The nanobody covered a mostly helical patch on a recombinase domain-containing protein from Morganellaceae, or on what may be one domain of it. Small polar and aliphatic side chains lined the central helix, with a loop tyrosine on one flank and another helical stretch on the other.

Target sequence: MLAGKADIPPYTYNESAVVSVVNLVLSEGIDNERIIAERINEAGYQTKGAKAWDKHIYSAWKRHKSITGALN

Starting nanobody: QVQLQESGGGLVQAGGSLRLSCAASGSSVSTNPVTWYRQAPGKQREWVATMFDNGRPLYASSVEGRFTLSRDNAKNTVYLQMNSLKPEDTAVYYCNLQEGLNRYWGQGTQVTVSS

Modelled complex:
């Protein structure tokens, strides 16, 4: 492991939590992708790469998962 | 196989308190978010509160300050302490566990708040 990246505790991606935040925000009638990404960040969840969510990452994630029933 | 069992509902006078339990088996409440929903007759199911795996709770504005989530990882159980209950809180309360893309639901527990 590279020493510089080890000074922040490792993040373990939790897809269950990300989906839960997305479903919550959608249930409030909010489908704006920037707002959804911000809500995931505010709940304390990062991407698989341990980075913050933005609208582009969320959009790509949504397409990749092909989630129709689980997101609503 | 994931199973959820709600308990703790009942009849209580307005201003009273109840504690609901959501006991899970086949999946862990310490790694998977658990959410309470409620549904009154003739109404759509309403989000109440979510306990995330990191221990952070979120509450709907209608219950914030009155309801409190807690978790006992050893018993694999999430609790919803409901204080200052109002007749508007009358509903069947369901817990839900999110595991990956799958949602698992309990059978529900009735809460009735009389005025």
């Amino acid at each position: 492991m590279l020493a510089g990246k080890a000074d922040i505790p490792p993040y373990t991606y939790n897809e269950s939590a990300v989906v839960s935040v997305v479903n919550l925000v959608l249930s409030e009638g909010i489908d704006n992708e920037r707002i959804i990404a911000e809500r995931i960040n505010e709940a304390g969840y990062q991407t698989k790469g341990a980075k913050a969510w933005d609208k582009h990452i969320y959009s790509a994630w949504k397409r990749h998962k092909s989630i129709t029933g689980a997101l609503n | 196989q994931v199973q959820l069992q709600e308990s703790g509902g009942g009849l209580v006078q307005a201003g009273g308190s109840l504690r609901l339990s959501c006991a899970a088996s086949g999946s862990s409440v310490s790694t998977n978010p658990v959410t309470w929903y409620r549904q009154a007759p003739g109404k759509q199911r309403e989000w109440v509160a979510t306990m995330f795996d990191n221990g952070r709770p979120l509450y709907a504005s209608s219950v914030e300050g009155r309801f409190t989530l807690s978790r006992d990882n050893a018993k694999n159980t999430v609790y919803l302490q409901m204080n200052s209950l109002k007749p508007e809180d009358t509903a069947v309360y369901y817990c839900n566990l999110q595991e990956g893309l799958n949602r698992y639901w309990g059978q529900g527990t009735q809460v009735t708040v009389s005025s």

Residues are numbered sequentially along each chain, without an antibody scheme. All structures and binding effects here were predicted by a model, and experiments might show something different.

At the outset, the binder's CDR1 lay against target N14, S16, A17 and S20. CDR2 reached target V21 and the stretch from E42 to Y45, CDR3 met target S16, V19 and I67, and framework W47 rested on target L24.

The first candidate, D53M with Q98K, was predicted to be deleterious. Binder D53 had hydrogen-bonded to target N14 and Y45, while Q98 lay against target S16 and V19. The mutant could not be placed reliably. Methionine is a poor substitute for a hydrogen-bonding carboxylate, but the lysine may have contributed too.

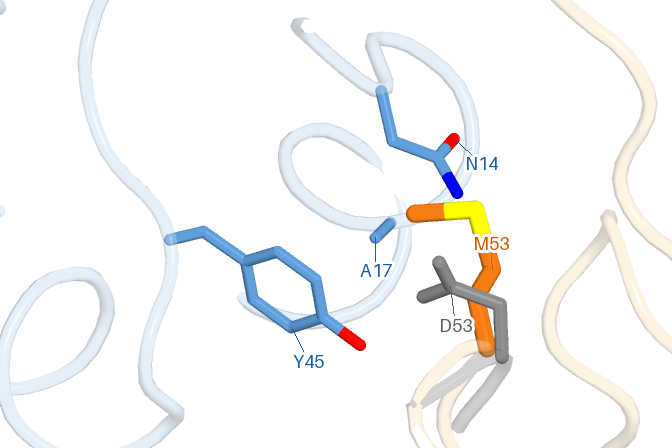
D53M overlaid on the earlier pose, with the old side chain gray, the new one orange, and target N14, A17 and Y45 blue. Only one of the repeated predictions is pictured each time, with dashes for its possible hydrogen bonds; the text goes by what most predictions agree on, which may be fewer bonds.

P33S in CDR1 was expected to hurt. The proline had sat against target S16, A17 and S20, and with serine no convincing complex emerged. Its rigid, nonpolar ring probably both fitted over those small side chains and steadied the loop.

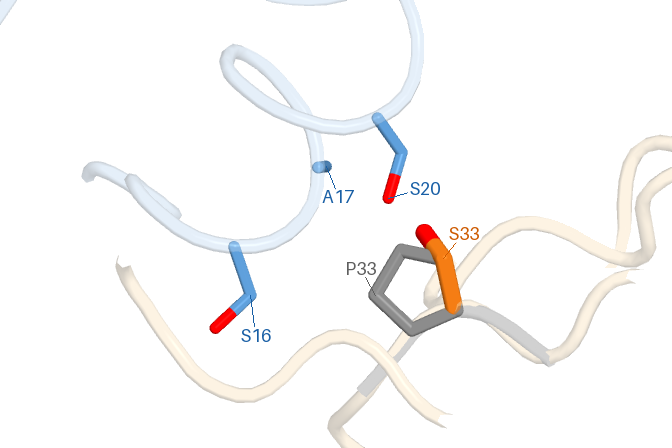
P33S on the earlier pose, beside target S16, A17 and S20.

G100N in CDR3 was predicted to be neutral. The hydrogen bond to target S16 came from the backbone and survived the new side chain. Neighbouring L101 gained contact with target E15 and A70 without evident benefit, so the starting design remained the current lead.

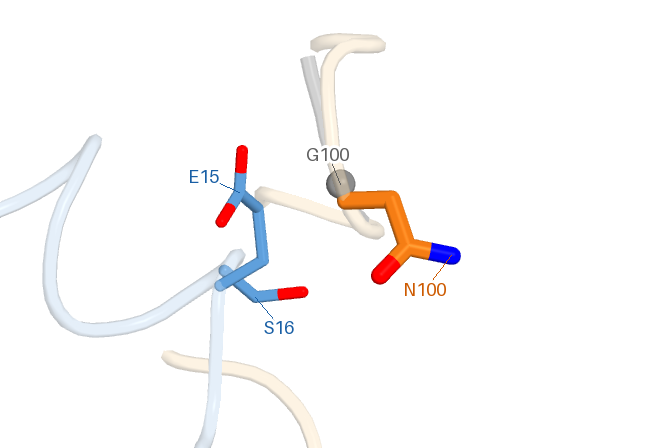
G100N with target E15 and S16.

With Q98V, the nanobody was less likely to bind, by the model. Glutamine had packed against target S16 and V19, whereas the valine variant had no dependable pose. A short, branched side chain may have been unable to span that part of the helix.

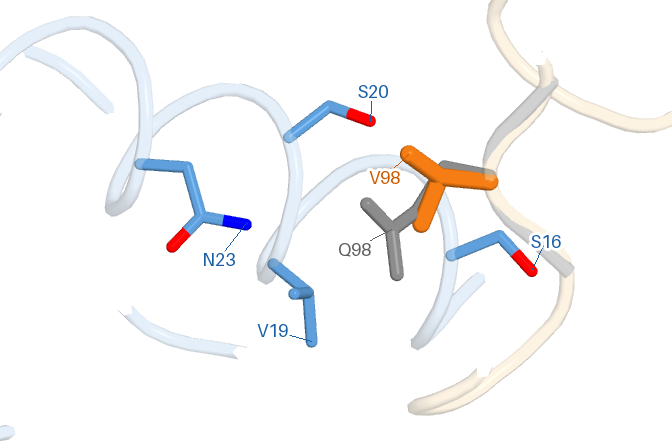
Q98V on the earlier pose, facing target S16, V19, S20 and N23.

Pairing T31N in CDR1 with L58E in CDR2 was expected to hurt. T31 had bonded to target N14 through its backbone, and L58 had only grazed target L24. The new arrangement was uncertain. A charge beside that target leucine could have been costly, though the two mutations were not separated.

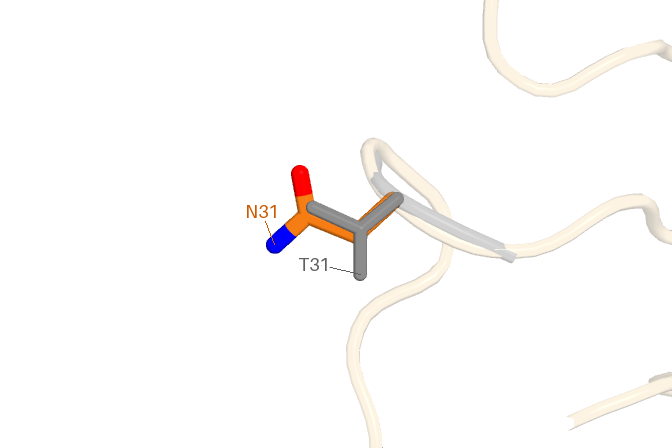
T31N on the earlier pose, with no target residue near enough to draw.

Q98E was predicted to be deleterious. Glutamate has nearly the shape of the glutamine that had rested on target S16 and V19, yet the model no longer settled on a binding mode. That suggested a penalty for bringing a negative charge against this uncharged spot.

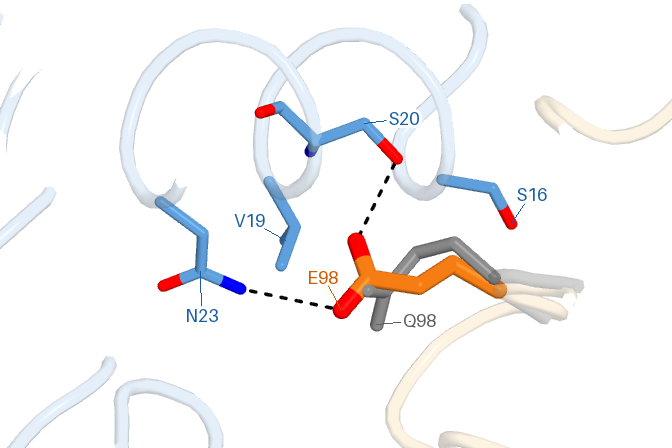
Q98E near target S16, V19, S20 and N23.

A candidate combining P33S, Q98F and G100N was less likely to bind, by the model. The original residues all touched target S16, and their replacements could not be located with confidence. Since P33S had been unfavourable alone, this said little about the phenylalanine.

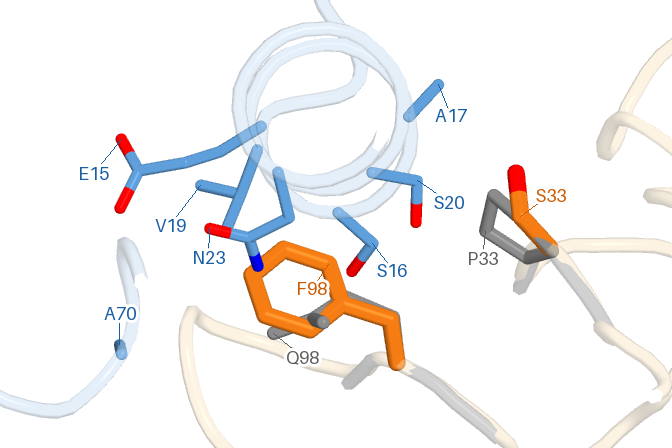
Q98F and P33S on the earlier pose, with target residues including S16, A17, V19 and S20.

In CDR2, F52E was expected to hurt. The ring had lain against target V21 and Y45, and the glutamate variant gave no trustworthy complex. These hydrophobic neighbours would presumably offer a carboxylate little in return for shedding its water.

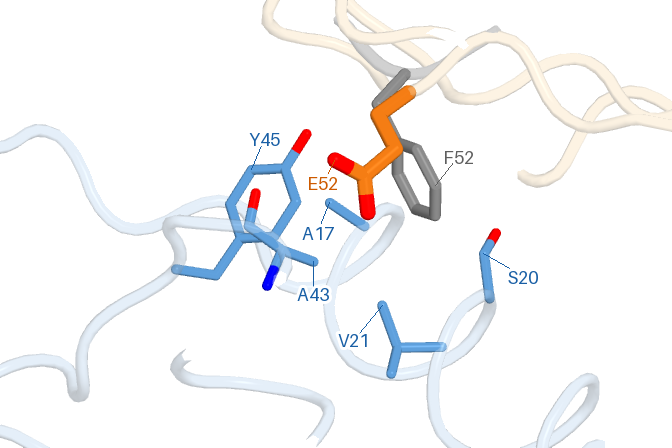
F52E on the earlier pose, among target A17, S20, V21, A43 and Y45.

R56H, in the same loop, was predicted to be deleterious. Arginine had donated a hydrogen bond to the backbone of target E42. Histidine was perhaps too short to do so, although its position was unresolved. The current lead was still the starting sequence.

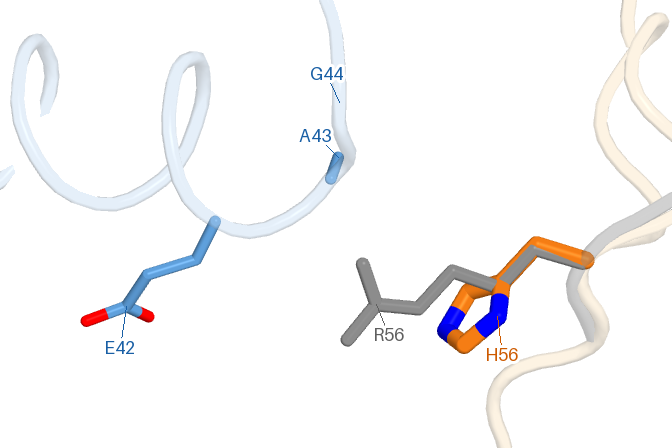
R56H on the earlier pose, next to target E42, A43 and G44.

Together, the CDR2 mutations T50L and F52L were expected to help greatly. T50 had made no consistent contact, but L50 reached target S20 and L24. L52 stayed against target Y45 while giving up V21. Elsewhere, binder L58 closed onto target L24, and L101 added target E15 and S66. The leucines plausibly spread nonpolar packing more evenly along the helix, though neither could be credited alone. Both were carried forward in the current lead.

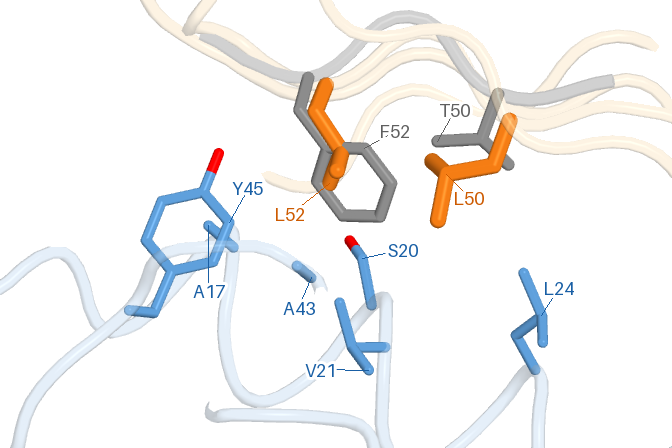
F52L and T50L with target A17, S20, V21, L24, A43 and Y45.

On that background, T31E was predicted to be neutral and was not kept. Threonine now only brushed target N14, and glutamate found no stable partner, as might be expected at the rim of an interface. Binder L58 lost its contact with target L24, and R103 its hydrogen bond to target N72, at no apparent cost.

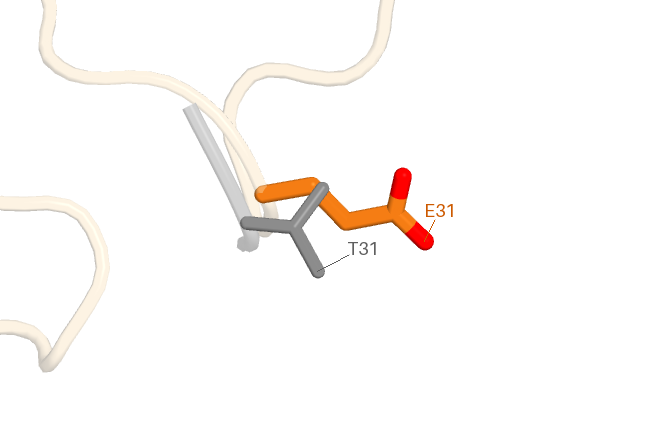
T31E, with no target residue within drawing distance.

L58F made the nanobody more likely to bind, by the model. Like the leucine, the phenylalanine leaned on target L24, and its broader face may have covered that side chain better. Binder L52 picked up target V21, while W47 lost a contact with target E28. F58 joined L50 and L52 in the current lead.

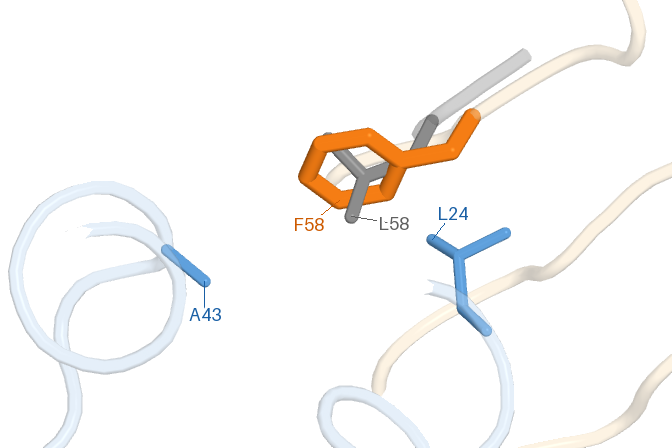
L58F beside target L24 and A43.

The combination of N32L, L50Q and L101N was predicted to be strongly deleterious. N32 had hydrogen-bonded to target S16, L50 had covered target S20 and L24, and L101 had nestled among target E15, S66, I67 and A70. No credible pose remained. Making both leucines polar was a likely cause, but the change at position 32 could not be excluded.

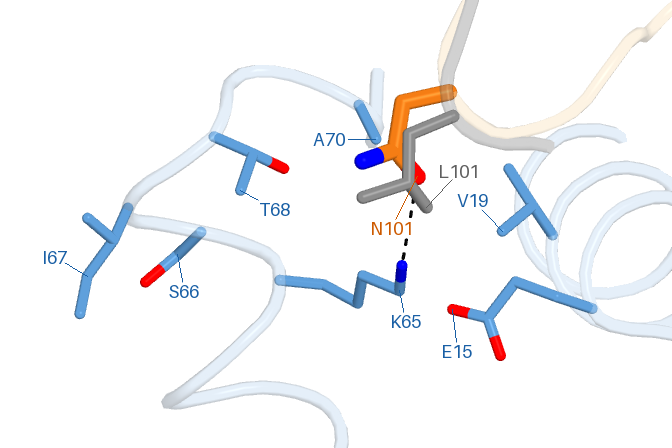
L101N with target residues including E15, V19, S66, I67 and A70.

R56I was expected to hurt. Arginine had bonded to the backbone of target E42 and lain along A43, whereas isoleucine scarcely reached A43. Taken with the histidine result, this pointed to a need for a long hydrogen-bond donor at the end of that target helix.

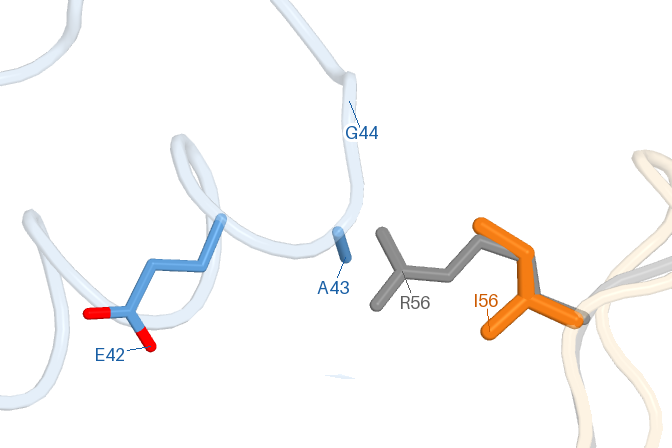
R56I alongside target E42, A43 and G44.

With L52F and R103Q, binding was far less likely, by the model. The restored phenylalanine touched target A17 and A43 as well as V21 and Y45, while Q103 in CDR3 exchanged arginine's bond to target N72 for a glancing contact with N23. Binder W47 gained packing and a hydrogen bond with target E28, but N32 lost its bond to target S16, and N54 its bonds to target A43 and Y45. The larger ring may have displaced its polar neighbours, though R103Q could share the blame.

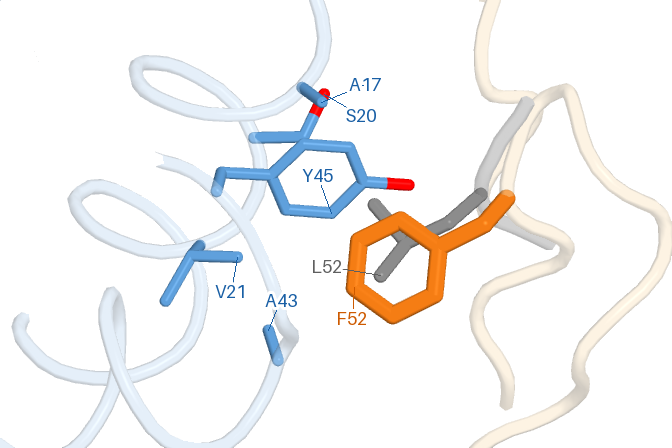
L52F amid target A17, S20, V21, A43 and Y45.

G100N, tried again on the current lead, was predicted to be neutral. Glycine and asparagine made the same backbone hydrogen bond to target S16, and the current lead stayed as it was.

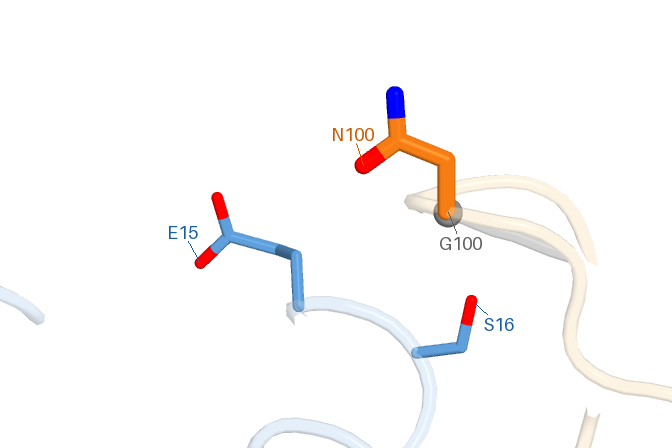
G100N next to target E15 and S16.

Combining Q98F, G100N and R103H in CDR3 was predicted to be beneficial. F98 preserved glutamine's backbone bond to target S16 and its packing on S16 and V19. N100 kept its own backbone bond, while H103 let go of target N72 and found no lasting partner. Binder L101 left target I67 and A70, gaining V19 and a backbone bond to S16, and binder N32 lost its bond to that serine. The aromatic ring may have helped reseat the loop on the central helix, but its contribution was not isolated. All three mutations entered the current lead.

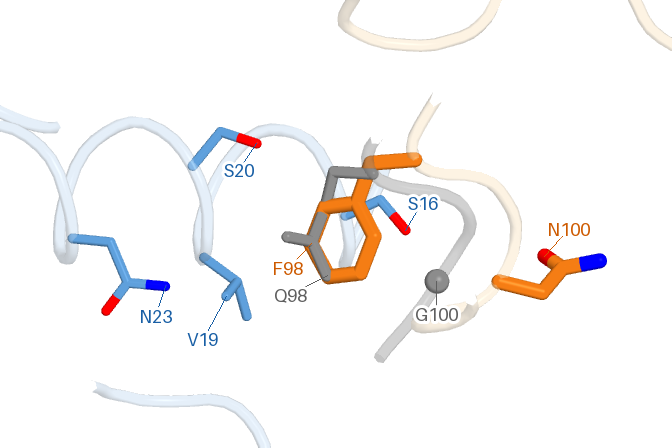
Q98F and G100N with target S16, V19, S20 and N23.

A candidate carrying L50S, N54F and L101H was expected to hurt badly. Binder S50 lost leucine's packing on target S20 and only skimmed L24. F54 lay against target A17, S20 and Y45 but lacked asparagine's hydrogen bonds to A43 and Y45. H101 no longer held target E15, S16 or V19. The whole nanobody shifted, pulling T31 off target N14 and P33 off target S16 and A17. The new aromatic contacts apparently could not offset these losses.

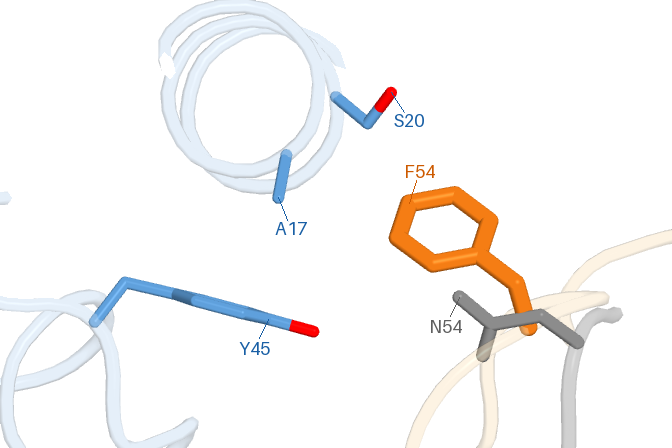
N54F with target A17, S20 and Y45, the old binder overlaid on the new pose.

L52M with L101I was predicted to be strongly deleterious. L52 had packed against target V21 and Y45, and L101 against target E15 and V19, with a backbone bond to S16. The variant could not be positioned reliably, so contacts did not explain why such conservative changes cost so much. Leucine's particular shape may have mattered at either site.

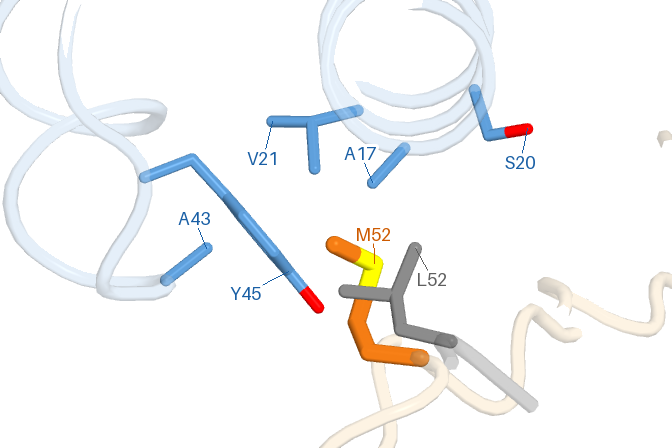
L52M near target A17, S20, V21, A43 and Y45.

The best design overall carried T50L, F52L, L58F, Q98F, G100N and R103H. By the model, it was far more likely to bind than the starting nanobody, and its interface was confidently predicted.

Final nanobody: QVQLQESGGGLVQAGGSLRLSCAASGSSVSTNPVTWYRQAPGKQREWVALMLDNGRPFYASSVEGRFTLSRDNAKNTVYLQMNSLKPEDTAVYYCNLFENLNHYWGQGTQVTVSS

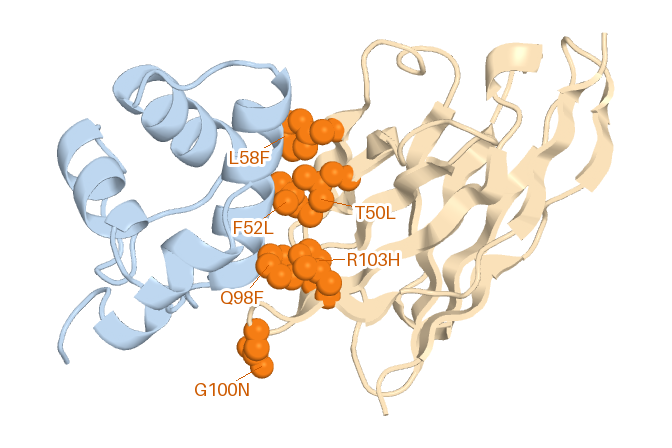
The whole final complex, with the target pale blue, the binder pale orange and side chains that differ from the start as orange spheres.

For this target, the predictions favoured a binder with well-fitted hydrophobic side chains along the central helix: P33 over target S16, A17 and S20, leucines at 50 and 52 against target S20, V21 and Y45, W47 and F58 on target L24, and F98 and L101 on target V19. Support for the choices at 50, 52, 98 and 101 came largely from combined mutations. Around that packing, the preferred design kept D53 and N54 bonded to target Y45, with further bonds to target N14 and A43 respectively, a long R56 reaching the backbone of target E42, and the CDR3 backbone holding target S16. Binder positions 31 and 100 tolerated glutamate and asparagine, respectively. The predictions argued against serine at 33, glutamate at 52 or 98, valine at 98 and shorter side chains at 56, and, less certainly, against polar residues at 50 or 101 or similar-looking hydrophobic replacements for L52 and L101.